The surface covered here belongs to a DUF2958 domain-containing protein from Arthrobacter. It is a mixed patch: strand residues and a short helical stretch give it greasy, partly aromatic ground, while the surrounding loops add polar groups, exposed backbone and several acidic side chains. The binder is a nanobody, which reaches this patch with its three CDR loops and a little framework. Everything below is computational: a structure prediction model's view of the interface, not a laboratory assay, decided each outcome, and the structures are models too.

Target: MAYPTFPEINRDRRGYPFYGPELSDAPDLYGTEEVPAEEKLVYARYSLGESEWMIFETDKLTGEAFGFVVLNGDTEMAEMGYIDVMALEGAVTPFGSIIERDRNWTPKPFGEVDPRGR
Starting nanobody: QVQLVESGGGSVQAGGSLRLSCAASGNISGYDELGWFRQAPGKEREGVAALLRGSGSTYYADSVKGRFTVSLDNAKNTVYLQMNSLKPEDTALYYCAATRLILGDNLLTIDELTYWGQGTQVTVSA

The predicted pose of the binder on its target:
């Protein structure tokens, strides 16, 4: 089953699939538990403004993910955590902006793309 | 907390230009999106122009595309709206707004927090 299994609220507005095909290849939750942080593969990157979400693991049945989160460009508070990807898909700011997926993303090690200045 | 103060509004003839300024009292570098809304009498507030930090992407309402330009001066902590070829339909109270994403009450959700200015009046005569 390709990820995602959930309907997209903002699909027409976005014009492309929010749940990229590479997410179907991501490990299940806890699947990278023994992988050093810098070696975890990032299967997808989402962003709005200076906020971004890099996905390491997904639960294809629930839409829950584990990844690295930076809010508002605040790299000091940035950390790994659980992410509700369905909530990201549905979010709309008062300006009408929506969270976008990097459509040219290919899986790569977190150590190469860590926004904390690697 | 950021406080936003608009200026530059006024009266102008159709076809004229105005530049609105939005000075922030706090550091706007921690906000994801900055921009302008407007509200005409008897109408709902509508988004006019926005700038996404990071990418620098801009958004404009169809009614103002090609006539209005939003920009940001980080050094002056100020957001601008350049309005050209003004029409009577542009008459409204113009608000500056800044939006940041925050964690919701649980770790699985993202909320937003938006700060608004008090507004500056733009009046365009036929």
């Amino acid at each position: 089953m390709a990820y995602p299994t959930f309907p997209e609220i903002n699909r027409d507005r976005r014009g492309y699939p929010f749940y990229g095909p590479e997410l179907s290849d991501a490990p299940d939750l806890y699947g990278t538990e023994e992988v050093p942080a810098e070696e975890k593969l990032v299967y997808a990157r989402y962003s709005l403004g200076e906020s971004e979400w890099m996905i390491f693991e997904t639960d294809k049945l629930t839409g829950e993910a584990f990844g690295f989160v930076v809010l508002n460009g605040d790299t000091e508070m940035a950390e790994m955590g659980y992410i509700d990807v369905m909530a990201l898909e549905g979010a709309v700011t008062p300006f009408g902006s929506i969270i976008e997926r990097d459509r040219n993303w290919t899986p790569k090690p977190f150590g190469e793309v860590d926004p904390r200045g690697r | 907390q950021v406080q936003l103060v608009e200026s530059g509004g006024g009266s102008v003839q159709a076809g004229g230009s105005l530049r609105l300024s939005c000075a922030a009292s706090g550091n706007i570098s921690g906000y994801d999106e900055l921009g302008w809304f407007r509200q005409a009498p008897g109408k709902e507030r509508e988004g006019v122009a926005a700038l996404l930090r990071g990418s620098g992407s801009t958004y404009y309402a169809d009614s103002v595309k090609g006539r209005f330009t939003v920009s940001l001066d980080n050094a002056k902590n100020t957001v601008y709206l350049q309005m050209n070829s003004l029409k009577p339909e542009d008459t409204a109270l113009y608000y500056c707004a800044a939006t940041r994403l925050i964690l919701g009450d649980n770790l699985l959700t993202i909320d937003e927090l938006t700060y608004w200015g008090q507004g500056t009046q733009v009046t365009v005569s036929a």

Numbering runs sequentially along each chain, not by an antibody scheme. In the starting model, binder D32 hydrogen-bonded to target S51 and N72 and to the backbone of E50 and S51. Binder E33 bonded to T93 and S97 and lay against F95. Binder R53 paired with E50, and R100 bonded to N72. From CDR3, L101 packed on L48 and W53, L103 on L71, L108 on Y82, I110 on W53 and L88, and E112 on P94. The starting nanobody was the first baseline.

**Design 1: G54Q, R100E, L108N**

When G54Q, R100E and L108N were modeled together, the complex with the target was predicted to be strongly destabilized, so the baseline stood. In the baseline, G54 lay near target G49 and E50, R100 bonded to N72, and L108 packed on Y82 while its backbone paired with that of D84. The variant had no placement reliable enough to show new contacts. R100E reversed a charge at a working contact, which may have contributed.

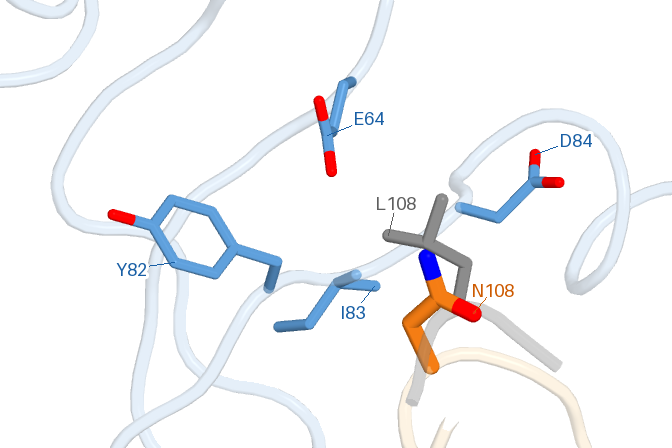
L108N in close-up, with the old side chain in gray, the new one in orange and target residues E64, Y82, I83 and D84 in blue. Dashes in these pictures mark polar contacts in a single prediction; the text counts only contacts that most of the models share.

**Design 2: G30N, L107F, E112S**

Relative to the baseline, G30N, L107F and E112S together were predicted to make the interaction neither stronger nor weaker, and none was kept. N30 and F107 touched target N72 and Y82 as lightly as the residues they replaced. S112 lost most of E112's packing on P94, probably because serine is smaller, while binder E33 gained a contact with T93.

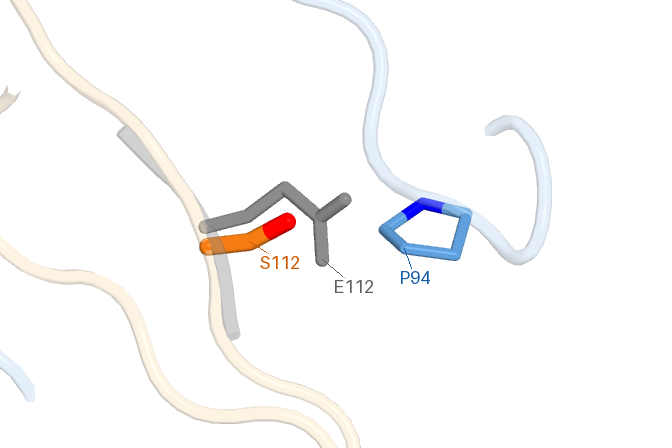
E112S beside target residue P94.

**Design 3: D32S, R100K, L101W**

D32S, R100K and L101W, made together, were predicted to have no real effect on binding, and the baseline stayed. S32 lost all of D32's hydrogen bonds, and K100 lost R100's bond to N72. W101 kept the backbone bond to N72 and spread over L48, L71, N72 and T93, though it left W53. The large aromatic surface may have offset the lost polar contacts.

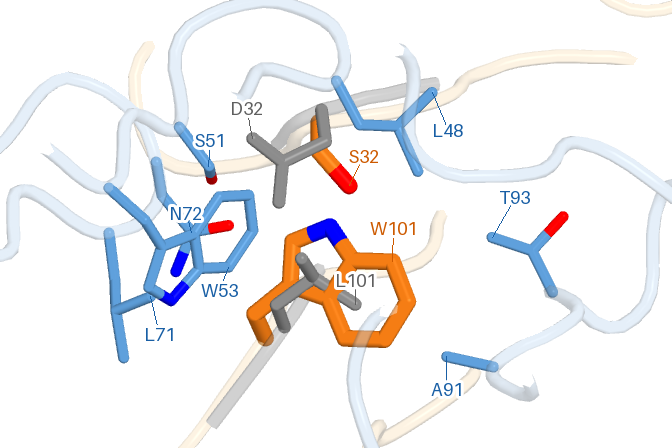
L101W and D32S, with target residues L48, S51, W53, L71, N72, A91 and T93.

**Design 4: G30N, L34I, G35N, L107N**

G30N, L34I, G35N and L107N: probably a neutral change, by prediction, and not carried forward. All four positions had only light contact with the target, and only I34 lost its touch, on F95. Elsewhere, E33 and A97 left F95, while binder T99 gained T93 and T109 gained A87. Changes at such peripheral positions would be expected to matter little.

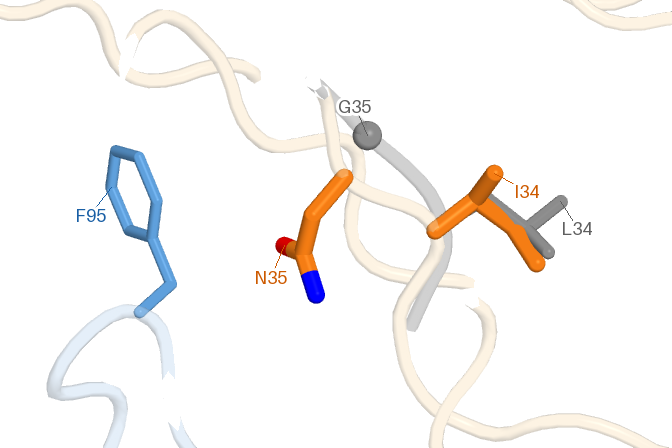
G35N and L34I near target residue F95.

**Design 5: L101A, L108I, E112R**

When L101A, L108I and E112R were modeled, the complex was predicted to be strongly destabilized, and the baseline remained. L101 had packed on L48 and W53, L108 on Y82, and E112 on P94. No dependable placement emerged for the variant, so its contacts cannot explain the result. Alanine's much smaller side chain at 101 would be expected to leave greasy surface uncovered.

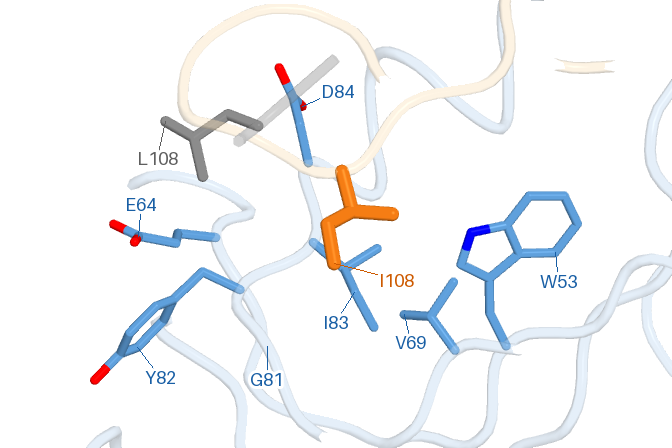
L108I laid onto the earlier design's pose, with target residues W53, E64, V69, G81, Y82, I83 and D84.

**Design 6: D32N, L34P, G35D, I102P**

Relative to the baseline, D32N, L34P, G35D and I102P together were predicted to make the interaction much weaker, and all were dropped. D32 had carried the bonds to E50, S51 and N72; L34 and G35 had brushed F95, and I102 had brushed L71. Again the model was too uncertain to read new contacts. Two added prolines, which restrict the backbone, may have disturbed the loops.

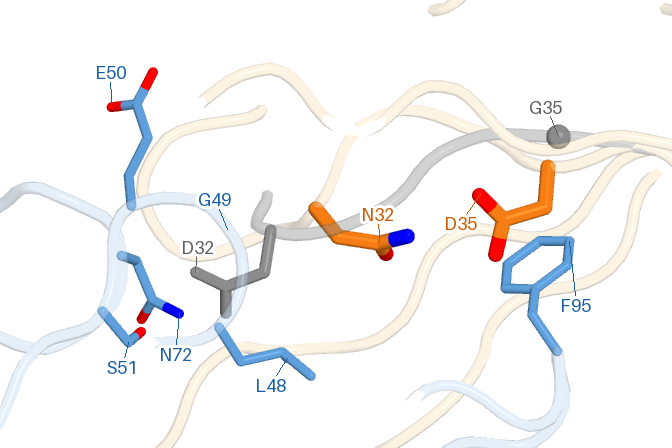
D32N and G35D laid onto the earlier design's pose, with target residues L48, G49, E50, S51, N72 and F95.

**Design 7: I102V, L107F, L108R**

I102V, L107F and L108R together were predicted to improve binding, and all three were carried forward into a new baseline. V102 and F107 kept the light contacts of their predecessors with L71 and Y82. R108 still packed on Y82 and kept the backbone pairing with D84, but added a salt bridge to target E64. That opposite-charge pairing is the likeliest source of the gain, though no variant isolated it.

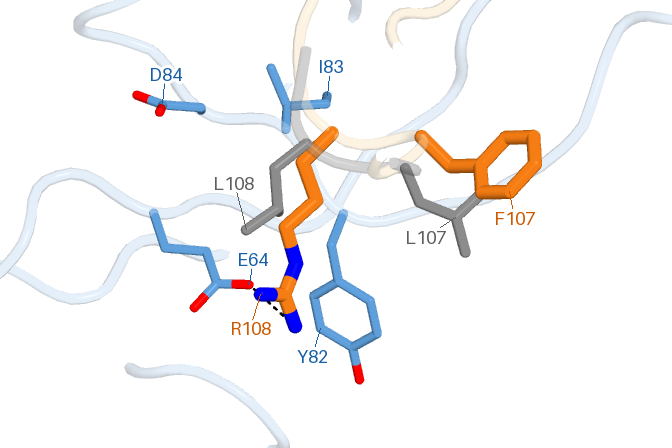
L108R and L107F, with target residues E64, Y82, I83 and D84.

**Design 8: E33S, L103M, T109I**

E33S, L103M and T109I: probably a much worse binder, by prediction, so the baseline held. E33 had bonded to T93 and S97 and packed on F95, L103 had packed on L71, and T109 on D84 and A87. No trustworthy placement was available for the variant. Serine is shorter than glutamate and uncharged, so it probably could not fill E33's role.

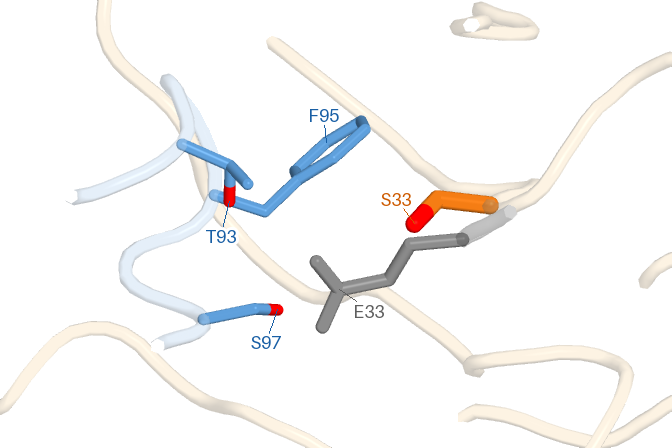
E33S, with target residues T93, F95 and S97.

**Design 9: G30N, G35P, T99I, E112S**

When G30N, G35P, T99I and E112S were modeled, the complex was predicted to be stabilized, and all four joined the baseline. P35 now packed on F95, I99 reached P94 as well as T93, and S112 kept its contact with P94. Binder F37 lost P94, A97 lost F95 and R108 lost Y82, so the gain was not uniform. Isoleucine's larger nonpolar side chain probably suited P94.

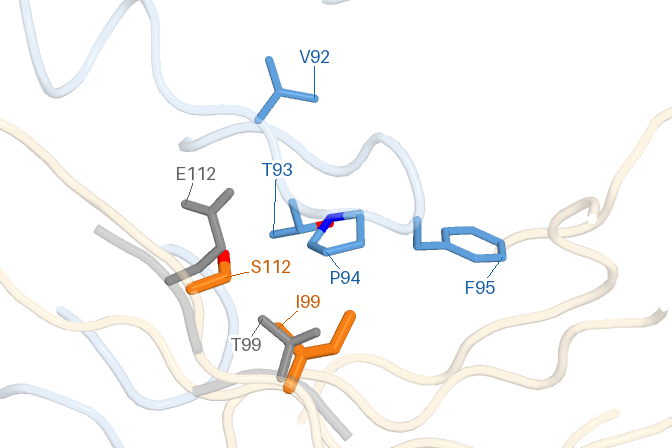
T99I and E112S, with target residues V92, T93, P94 and F95.

**Design 10: R53K, G54D, Y59F, S112P**

Relative to the baseline, R53K, G54D, Y59F and S112P together were predicted to make the interaction much weaker, and none was kept. The whole pose shifted. D54 bonded to the backbone of G49 and packed on L48, and E33 gained bonds to the backbone of F95 and G96. But K53 lost E50, and D32 lost its bonds to E50 and S51. F59 and P112 kept their predecessors' contacts. Lysine kept the positive charge at 53, so charge alone was apparently not enough there.

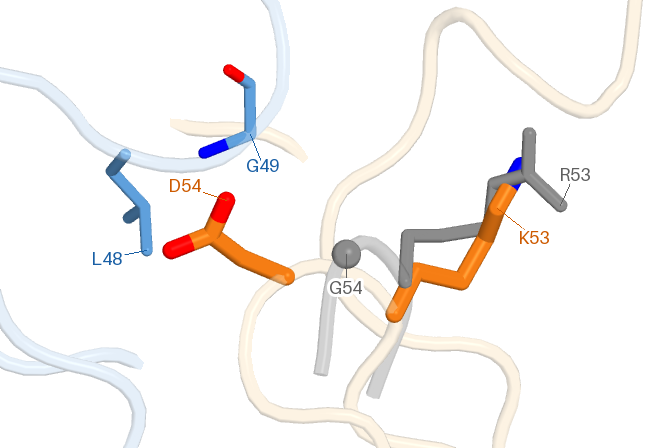
G54D and R53K, with the old binder laid onto the new pose, near target residues L48 and G49.

**Design 11: E33Q, R53F, R108K, T109D**

E33Q, R53F, R108K and T109D together were predicted to weaken binding greatly, and the baseline stayed. Q33 kept the bonds to T93 and S97 but lost F95. F53 only grazed G49 and E50, K108 packed on D84, and D109 lost its light touch on A87. The bonds from D32 and R100 to N72 also vanished. Phenylalanine cannot offer the positive charge that suits E50, a plausible part of the loss.

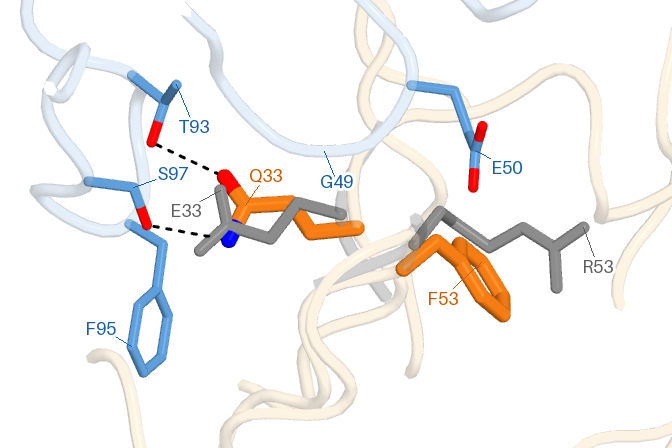
E33Q and R53F, with target residues G49, E50, T93, F95 and S97.

**Design 12: D32L, L103P, T109G, T114V**

D32L, L103P, T109G and T114V: probably a worse binder, by prediction, and not carried forward. L32 exchanged D32's hydrogen bonds for packing on L48. P103 stayed on L71, G109 touched D84 and A87 lightly, and V114 gained P94. Meanwhile R53 and G54 lost their contacts with E50, and E33 left F95. That loss of polar contact around E50 may have outweighed the new nonpolar packing.

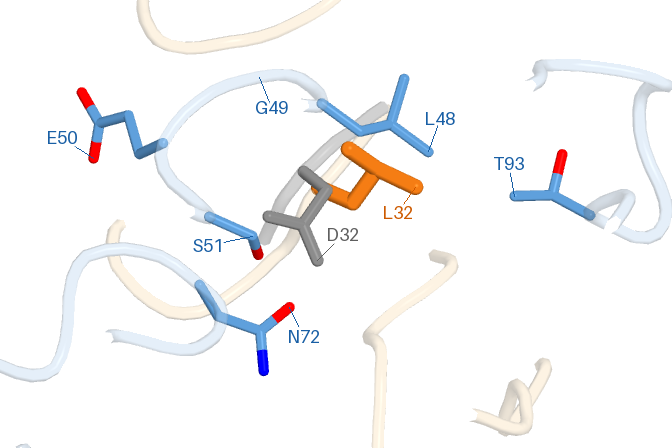
D32L, with target residues L48, G49, E50, S51, N72 and T93.

**Design 13: Y31F, D32L, P35G, L103P**

When Y31F, D32L, P35G and L103P were modeled, the complex was predicted to be stabilized, and all four entered the baseline. L32 again packed on L48 and P103 on L71. F31 touched N72 lightly, and G35, the original residue restored, only brushed F95. R53 now formed a salt bridge with E50, while F37 regained P94 and A97 regained F95; R100 lost N72. Removing D32's negative charge may have suited the ground near E50, yet D32L and L103P had also been in design 12, so neither can claim the gain.

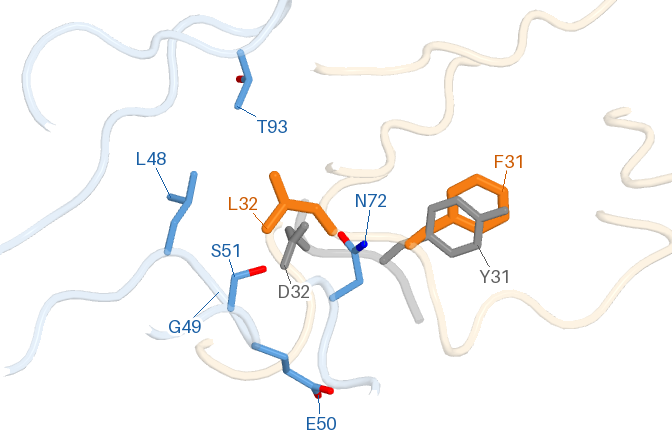
D32L and Y31F, with target residues L48, G49, E50, S51, N72 and T93.

**Design 14: I99P, L101W, F107M, R108M**

Relative to the baseline, I99P, L101W, F107M and R108M together were predicted to make the interaction much weaker, and the baseline held. P99 kept P94 and F95, and W101 spread over L48, L71, N72 and T93 but left W53. M107 moved onto E64 and D84. M108 shifted to V69, E79 and G81, and the R53 salt bridge with E50 disappeared. Uncharged methionine could not keep R108's salt bridge with E64, a likely part of the cost.

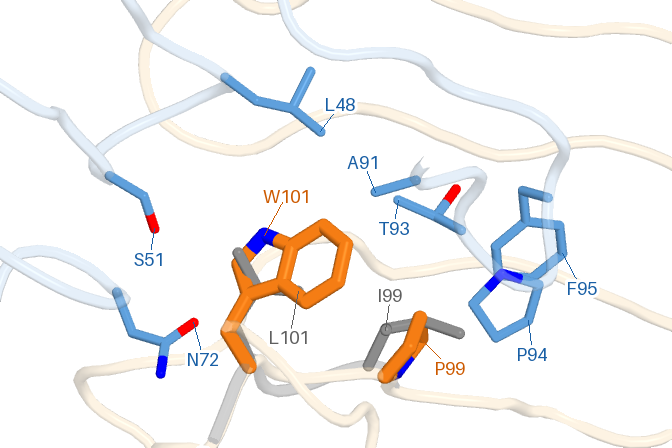
L101W and I99P, with target residues L48, S51, N72, A91, T93, P94 and F95.

**Design 15: E33M, L52I, L101F, I110M**

E33M, L52I, L101F and I110M together were predicted to weaken binding, and none was kept. F101 covered L48, S51, W53 and T93 and kept the backbone bond to N72. I52 held L48 only loosely, M110 exchanged L71 for L88, and A97 lost F95. M33 packed on T93, F95 and S97 but lost E33's hydrogen bonds, which methionine's nonpolar side chain could not replace; that probably outweighed the extra packing.

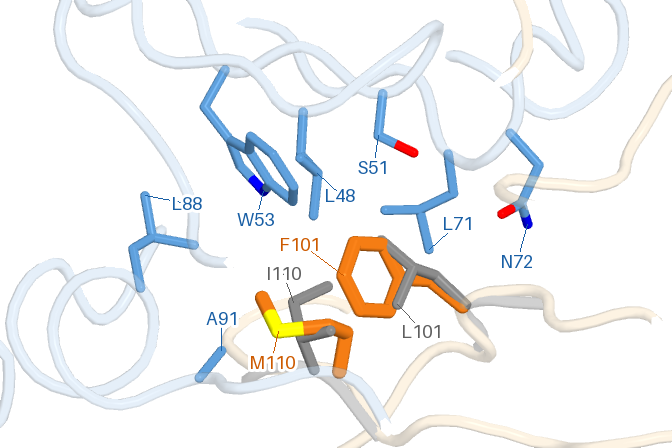
L101F and I110M, with target residues L48, S51, W53, L71, N72, L88 and A91.

Design 13 was the best overall, predicted to be far better than the starting nanobody.

Final nanobody: QVQLVESGGGSVQAGGSLRLSCAASGNISNFLELGWFRQAPGKEREGVAALLRGSGSTYYADSVKGRFTVSLDNAKNTVYLQMNSLKPEDTALYYCAAIRLVPGDNFRTIDSLTYWGQGTQVTVSA

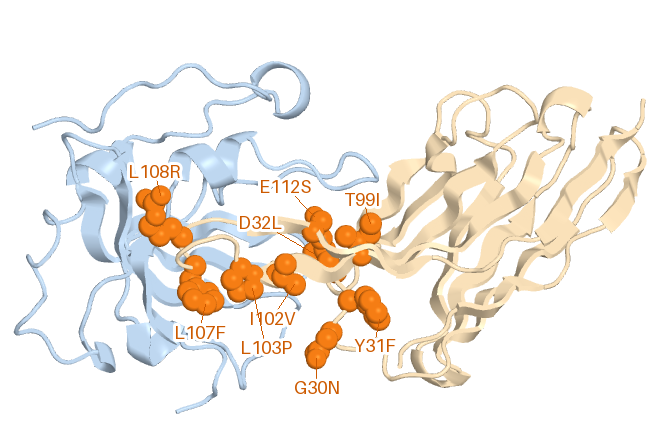
The whole final complex, with the target in pale blue, the binder in pale orange and the side chains that differ from the start as orange spheres.

**What this target wants from a binder**

The predictions favor a binder that matches charge at the target's acidic points and lays nonpolar side chains over the ground between them. At binder position 33 they favor glutamate, which bonds to T93 and S97 and packs on F95; serine, glutamine and methionine all appeared in losing designs, though always with other changes. At 108 they favor arginine, facing E64 and D84. Asparagine, isoleucine, lysine and methionine there all came in losing combinations, so positive charge alone may not suffice. Arginine at 53 serves E50 in a similar way, and neither lysine nor phenylalanine accompanied a gain.

Position 101 should stay nonpolar and sizeable. Leucine packs on W53 while its backbone bonds to N72; tryptophan was neutral once and part of a large loss once, phenylalanine came with a loss, and alanine with a large one. F37, A50 and A97 cover F95, and isoleucine at 99 covers P94 and F95. Leucine at 52 and isoleucine at 110 add packing on L48, and on W53 and L71.

Some positions remain open questions. Leucine at 32 and proline at 103 sat in one losing and one winning design, so their value seems to depend on their surroundings. Serine at 112 was tolerated, whereas arginine and proline there came with large losses. Best avoided, on this evidence, are glutamate at 100, changes to G54 or T109, and proline at 34 or 102, although none of these was tested alone.